Editing an antibody against an ArnR1-like protein

The target is an archaeal ArnR1-like winged helix-turn-helix domain-containing protein.

Target sequence: MQQRDRIYLVKDVLTRLVEQGELNQSTLVLYCRLNLTKHKEILDEMERNDFITKDESFNGKKLIITYNITENGIKFYKEILEPYEKFFPRKKIQE

Starting antibody Fv, numbered sequentially along each chain: VH: EVKLEESGGGLVQPGGSMKLSCAASGFLSGFKYMDWVRQSPEKGLEWVAEIEKKEDGVAIHYAESVKGRFTVSRDDSKSSVYLQMNSLRAEDTGIYYCSGQVLYYWGQGTLVTVSA VL: QVVLTQSPGIMSASPGEKVTITCSASSSVDEIYWFQQKPGTSPKLWIYSTYNTASGVPARFRGSGSGTSYSLTISRMEAEDAATYYCQQLKDNLYTFGGGTKLEIK

Folding the sequences together gives this model.
């Protein structure tokens, strides 16, 4: 089992939303290699801090979540997370 | 605001019939899926039937325990869903809820008692 | 059809305790829904698609699991959390519920 520091996990989420715009939860989980048992609380905290928003809608019988990055999320990504990783790069390991 | 209200419950003898109604307000005919779920002390929550609105009619599914005895229908002009219950048995006793959007919205329930 | 077995059937917890309720499926399902019901009221959707709290559900509630093993966790029990909790699945349009777990406050 591979663990990321929380800051890199948050950056991975914001990176995908910056690159791809809105993503449903299943796609975000896949792209960022999330484990919702462990990482759902991090997504919830990012929402509480206004880095991302979620929208709920029905697709057939299922209620689905779509995530978007906010202006505060973009600012946090560019002003804090990108410089942080530039100075403290994560180790290259398989995830 | 979305509101679902069941009615038509009461006491009925085994072998009898009863028709339940569910009226929706605040969100008229907006539900593609409407379901009936019942609850009893013996069996807990038990899904009964679902009616799906289609462009050309409806798609309907029943729990095996009620197939051939129960018929679900809808009248979108009255924002209502119905459950016709025939050949009632003691094990059909319970509180009957209607629900919208695959169990997202629930009514208050109506009691059906099947007793000799 | 998929049979859902909840454990325990009844439990008590003191304020502030961590609570875990389990839901076992007789065969693999894709996701589990959880409902809260208080006496005299209808069930309310509490958790959908295994992990997601419904609108208005406190952050102390979490869902988890996959395959045949699922759980609902309350990180810190509060008096208002006393209720009966049901798990539910909808595989192949054969909707089934667990038998429920009655959670009481000490």
């Amino acid at each position: 089992m591979q663990q990321r520091d929380r800051i890199y996990l948050v950056k991975d989420v914001l990176t995908r939303l910056v690159e791809q715009g809105e993503l449903n939860q299943s796609t975000l989980v896949l792209y960022c290699r999330l484990n919702l048992t462990k990482h759902k609380e991090i997504l919830d905290e990012m929402e509480r801090n206004d880095f991302i928003t979620k929208d709920e809608s029905f697709n057939g019988k299922k209620l689905i979540i779509t995530y978007n990055i906010t202006e505060n999320g973009i600012k946090f990504y560019k002003e804090i997370l990108e410089p942080y990783e530039k100075f403290f790069p994560r180790k290259k390991i398989q995830e | 605001e979305v509101k679902l209200e069941e009615s038509g419950g009461g006491l009925v003898q085994p072998g009898g019939s009863m028709k339940l109604s569910c009226a929706a307000s605040g969100f008229l005919s907006g539900f593609k899926y409407m379901d009936w779920v019942r609850q009893s002390p013996e069996k807990g929550l038990e899904w009964v039937a679902e009616i799906e609105k289609k462009e050309d009619g409806v798609a309907i599914h029943y729990a095996e325990s009620v197939k051939g005895r129960f018929t679900v229908s809808r009248d979108d002009s009255k924002s209502s869903v119905y459950l016709q219950m025939n050949s009632l048995r003691a094990e059909d006793t319970g509180i009957y809820y209607c629900s919208g959007q695959v169990l997202y919205y629930w009514g208050q329930g109506t009691l059906v008692t099947v007793s000799a | 059809q998929v049979v859902l077995t909840q454990s325990p059937g009844i439990m008590s917890a003191s304020p502030g305790e961590k609570v875990t309720i389990t839901c076992s499926a007789s065969s693999s399902v894709d996701e589990i829904y959880w409902f809260q019901q208080k006496p005299g009221t209808s069930p309310k959707l509490w958790i959908y698609s295994t992990y997601n709290t419904a609108s208005g559900v406190p952050a102390r509630f979490r869902g988890s699991g996959s395959g045949t093993s699922y759980s609902l966790t309350i990180s810190r029990m509060e008096a208002e959390d006393a209720a009966t909790y049901y798990c539910q699945q909808l595989k192949d349009n054969l909707y089934t519920f667990g038998g429920g777990t009655k959670l009481e406050i000490k």

All structures and binding outcomes here are computational predictions, and none has been measured.

The first mutant changes Q to V at heavy position 101 and Y to N at light position 51. The glutamine rests on target F58, and the tyrosine on target L36 and T37. Affinity is expected to fall sharply. No reliable pose emerges, perhaps because both replacements are shorter.

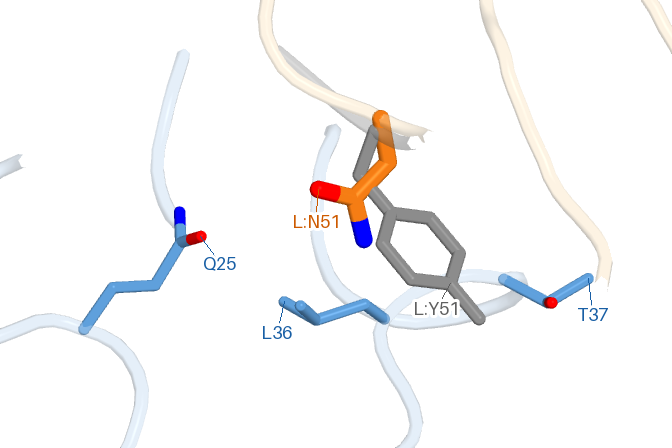
Light Y51N overlaid on the template pose near target Q25, L36 and T37, with the old side chain gray, the new orange and the target blue. Dashes in these pictures mark polar contacts in a single prediction; the discussion ignores those that don't recur across predictions.

Next come Y to F at light position 51 and T to Q at light position 53, where threonine grazes target E56. The pair is expected to enhance affinity and becomes the template. F51 keeps the L36 contact, while Q53 hydrogen-bonds to target K40. The longer amide's reach may explain the gain, though neither edit is isolated.

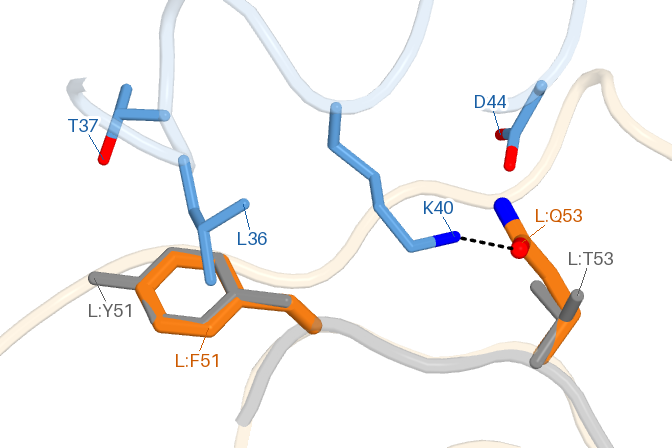
Light Y51F and T53Q with target L36, T37, K40 and D44.

Three rings are now replaced: Y to T at heavy position 33, F to G at light 51 and Y to L at light 95. They respectively touch target G60 and K61, touch L36, and hydrogen-bond to K61. This is expected to reduce affinity greatly. The pose becomes uncertain, plausibly from lost aromatic surface.

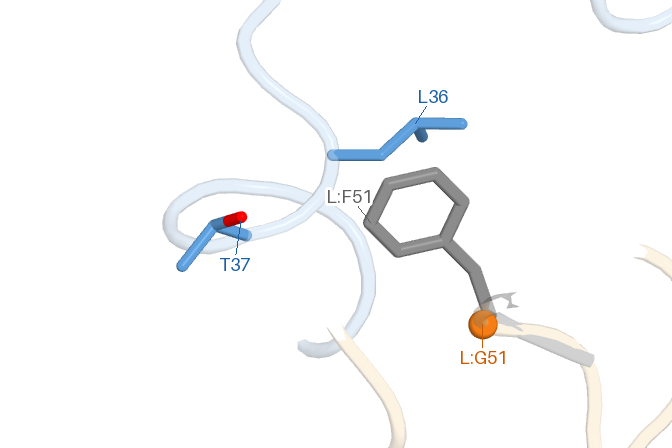
Light F51G overlaid on the template pose near target L36 and T37.

Another mutant pairs Y to W at heavy position 33 with N to Y at light 52, whose asparagine hydrogen-bonds to target Q25 and touches I65. A large drop in affinity is expected. Both replacements keep their contacts, and light Y52 and F51 gain target K40. However, heavy Q101 and Y104 lose target F58, and Y104 loses L63, suggesting that added bulk shifts the antibody.

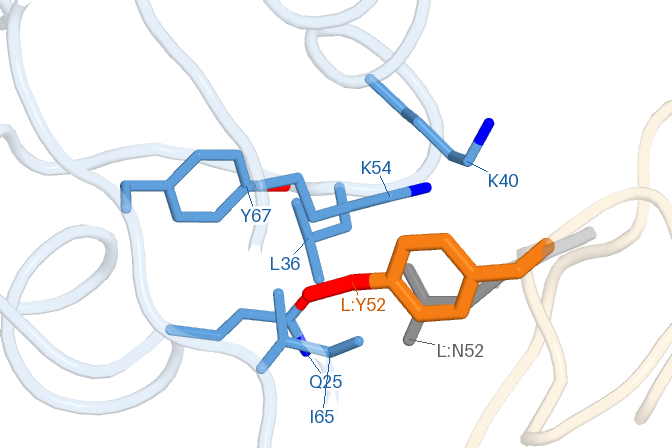
Light N52Y with target Q25, L36, K40, K54, I65 and Y67.

Consider V to G at heavy position 102, S to G at light 49 and F to G at light 51. The old residues lie against target K61, faintly against L63, and against L36, respectively. Affinity is expected to suffer badly. No dependable pose results; glycines remove contact surface and probably loosen the loops.

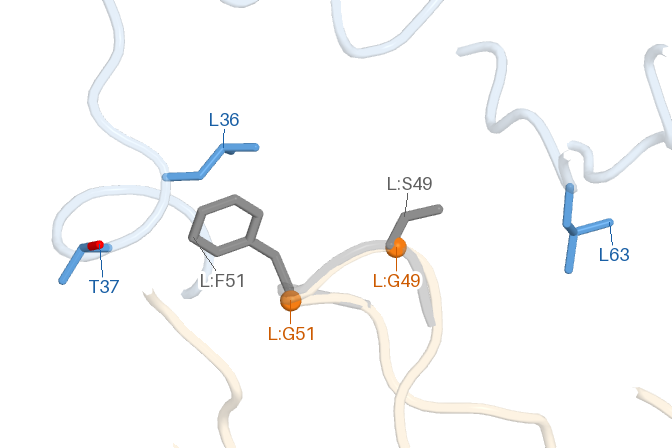
Light F51G and S49G overlaid on the template pose near target L36, T37 and L63.

E to T at heavy position 50 accompanies Y to M at light framework position 48. The glutamate salt-bridges target K61; the tyrosine hydrogen-bonds to target E56 and covers L63 and I65. The edits are expected to reduce affinity steeply. Placement is uncertain, and the missing charge and hydroxyl are both plausible causes.

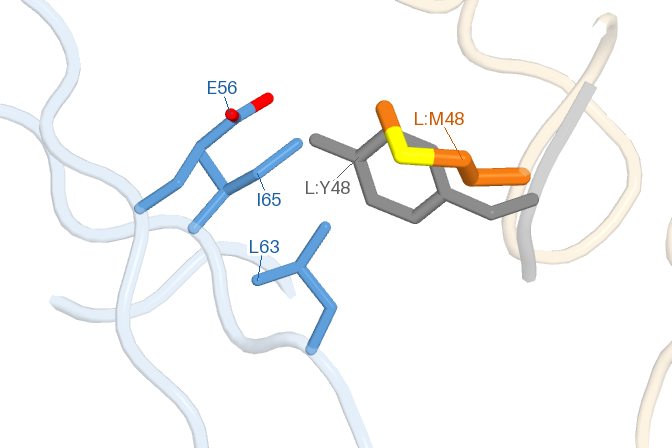
Light Y48M overlaid on the template pose near target E56, L63 and I65.

Next are Q to Y at heavy position 101, E to Q at light 31 and N to D at light 52, which touch target F58, K62, and Q25 with I65, respectively. Much lower affinity is expected. The complex is poorly defined. Removing an acid beside lysine and adding one beside isoleucine may both hurt.

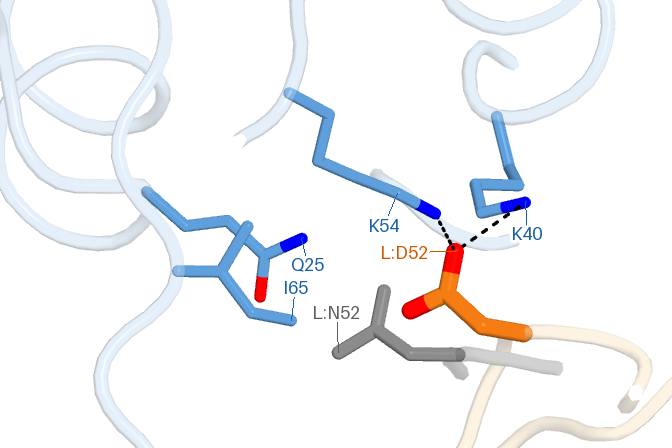
Light N52D with target Q25, K40, K54 and I65.

On the light chain, F to Y at position 51, beside target L36, joins N to D at position 93, which hydrogen-bonds to target K61. Affinity is expected to stay about the same, and the template stands. Y51 still meets L36, D93 salt-bridges K61, and light R62 gains a hydrogen bond to the target's T37 backbone. The extra acid may add little because heavy E50 already pairs with K61.

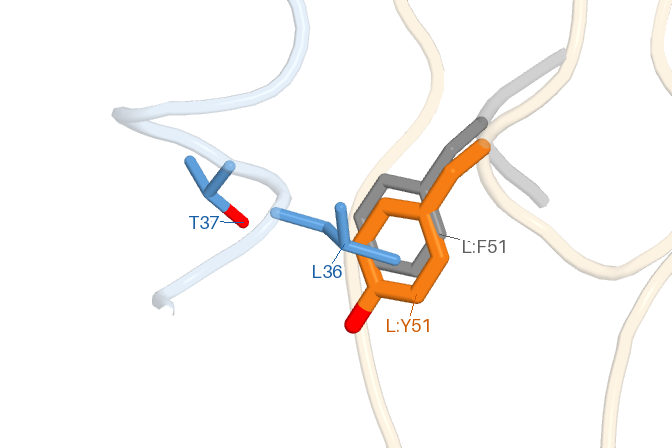
Light F51Y with target L36 and T37.

Now take F to M at light position 51, against target L36, and N to D at light 52, against Q25 and I65. These are expected to reduce affinity markedly. No trustworthy pose appears. Methionine lacks a flat ring, and aspartate cannot donate hydrogen bonds as asparagine does; either could matter.

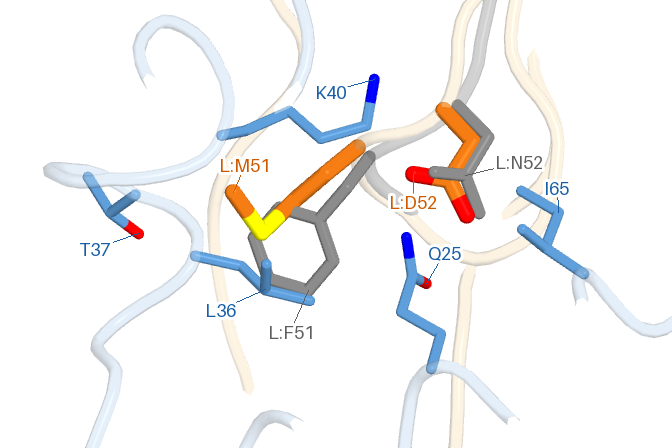
Light N52D and F51M overlaid on the template pose near target Q25, L36, T37, K40 and I65.

The following mutant has E to F at heavy position 50, Y to D at heavy 104 and E to L at light 31. The glutamates meet target K61 and K62, and the tyrosine covers F58 and L63. A severe affinity loss is expected. The pose is unresolved, probably because hydrophobic groups now face lysines while an acid faces hydrophobic residues.

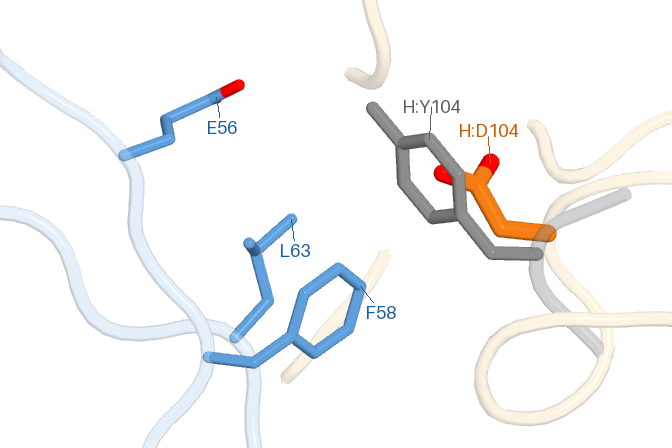
Heavy Y104D overlaid on the template pose near target E56, F58 and L63.

Q to P at heavy position 101 comes with two light reversions, F to Y at 51 and Q to T at 53. The old residues contact target F58, L36 and K40, respectively. Expected affinity drops far below the template's. P101 and Y51 keep their partners, but T53 only brushes target K54. Losing the K40 hydrogen bond likely contributes, and proline may strain its loop.

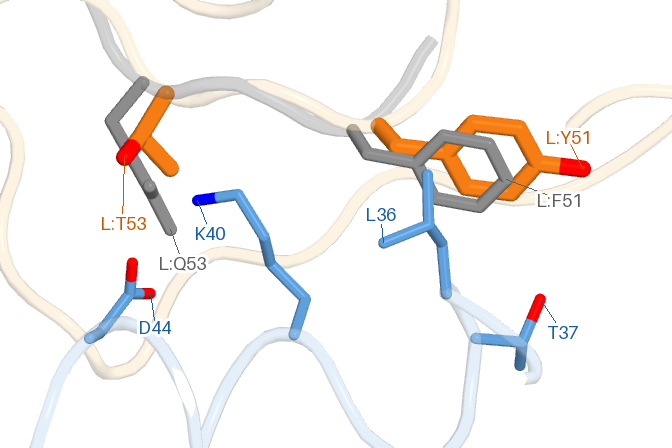
Light F51Y and Q53T with target L36, T37, K40 and D44.

Next come V to P at heavy position 102, S to R at light 49 and K to S at light 91. The valine touches target K61, the serine skims L63, and the lysine has no steady partner. Together they are expected to enhance affinity, giving a new template. P102 keeps K61, R49 lies against target K62 despite their like charges, S91 makes no lasting contact, and light R62 loses target E41. These contacts do not readily explain the gain, though proline may stiffen the loop.

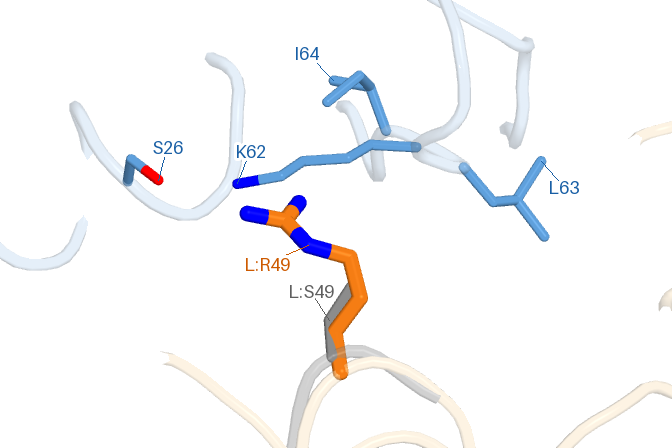
Light S49R with target S26, K62, L63 and I64.

Two heavy edits follow, Q to F at position 101 and Y to F at 104. Both old residues touch target F58, and the tyrosine also touches L63. This mutant is expected to reduce affinity strongly. Its pose is unreliable, hinting that this patch needs polar groups as well as hydrophobic contact.

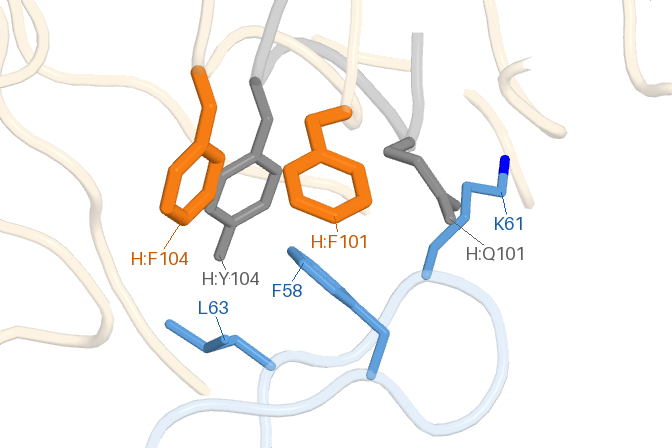
Heavy Y104F and Q101F with target F58, K61 and L63.

Also on the heavy chain are G to E at position 30, which has no stable target contact, and Y to W at 33, against target G60 and K61. Enhanced affinity is expected, and both edits enter the template. W33 keeps those contacts and E30 adds none, but heavy Q101 gains a hydrogen bond to the G60 backbone and light R62 regains target E41. The larger ring may seat the target loop better, which would point to light Y52 as the problem in the earlier W33 mutant.

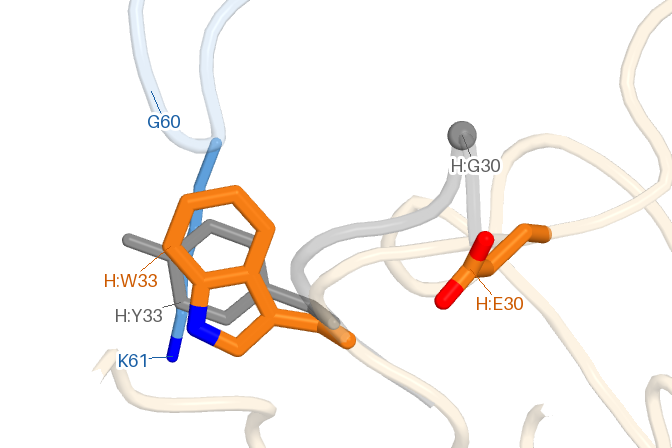
Heavy Y33W and G30E with target G60 and K61.

Y to D at heavy position 104 is paired with Y to L at light 48. The heavy tyrosine covers target F58 and L63 and hydrogen-bonds to the L63 backbone; the light one meets E56, L63 and I65. Affinity is expected to plunge. No clear pose remains, presumably because these strands lose two rings and their hydrogen bonds.

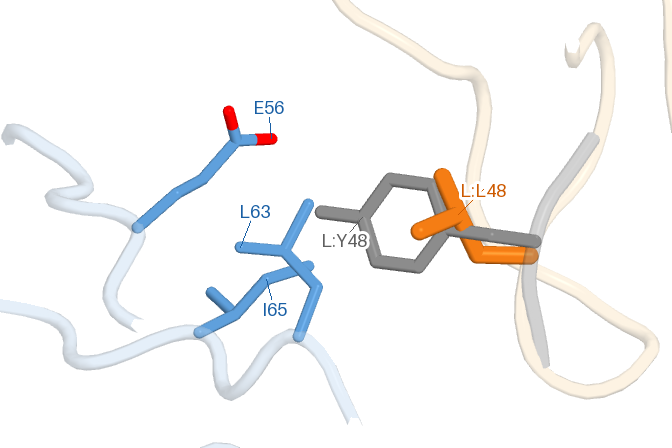
Light Y48L overlaid on the template pose near target E56, L63 and I65.

Now P to Y at heavy position 102, beside target K61, joins Y to K at heavy 104, over F58 and L63. The pair is expected to reduce affinity greatly. The binding mode is uncertain; tyrosine may crowd the loop, and lysine probably suits the hydrophobic patch poorly.

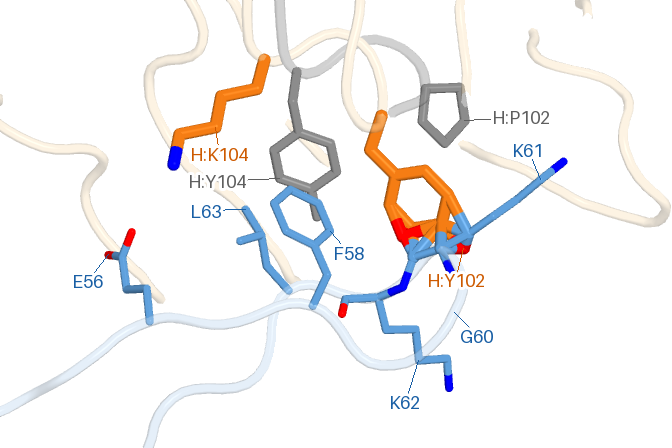
Heavy Y104K and P102Y with target E56, F58, G60, K61, K62 and L63.

Another mutant combines Y to A at heavy position 105, F to S at light 51 and Y to T at light 95. These rings contact target F58, L36 and K61, respectively. Far weaker affinity is expected. No convincing pose forms, likely because small side chains cannot span those gaps.

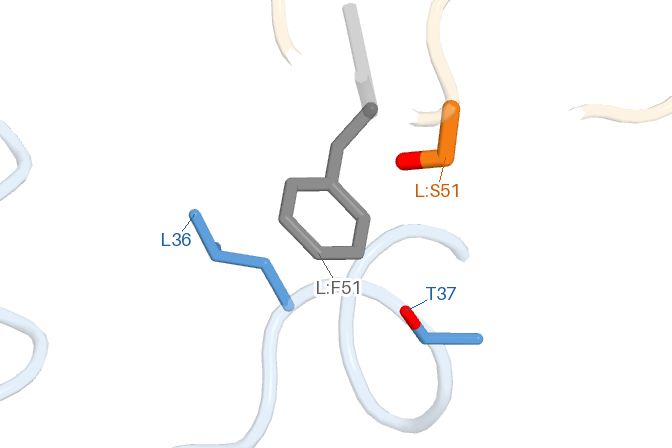
Light F51S with target L36 and T37.

The best design carries heavy E30, W33 and P102 with light R49, F51, Q53 and S91. Its interface is confidently modelled, and its predicted affinity is far above that of the start.

Best design: VH: EVKLEESGGGLVQPGGSMKLSCAASGFLSEFKWMDWVRQSPEKGLEWVAEIEKKEDGVAIHYAESVKGRFTVSRDDSKSSVYLQMNSLRAEDTGIYYCSGQPLYYWGQGTLVTVSA VL: QVVLTQSPGIMSASPGEKVTITCSASSSVDEIYWFQQKPGTSPKLWIYRTFNQASGVPARFRGSGSGTSYSLTISRMEAEDAATYYCQQLSDNLYTFGGGTKLEIK

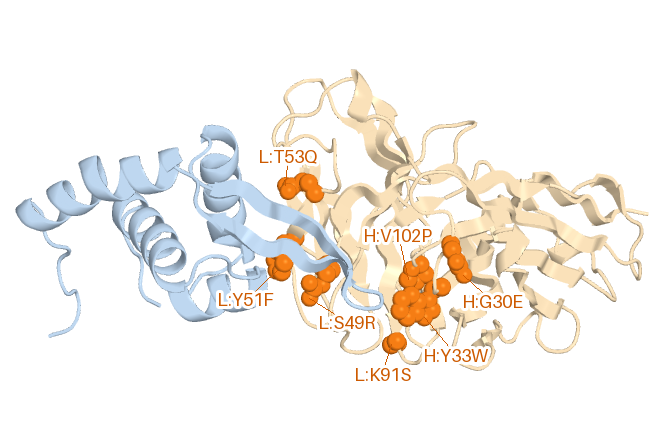
The whole final complex, with the target pale blue, the antibody pale orange and side chains that differ from the start as orange spheres.

Because edits came in groups, preferences at single positions remain inferences. On the target's strands, the predictions favor tyrosines: heavy Y104 and Y105 at F58, and light Y48 across E56, L63 and I65. Heavy Q101 adds an amide that touches F58 and can hydrogen-bond near G60. Around target K61, they favor an acid at heavy 50, a large ring at heavy 33, compact proline at heavy 102 and a hydrogen-bonding tyrosine at light 95, with light E31 pairing with target K62.

On the target's helices, they favor an aromatic at light 51 against L36, asparagine at light 52 for Q25, and glutamine at light 53 for K40. They argue against shrinking the interface rings, removing the acids that face lysines, putting charge at heavy 104, or placing bulk or an acid at light 52.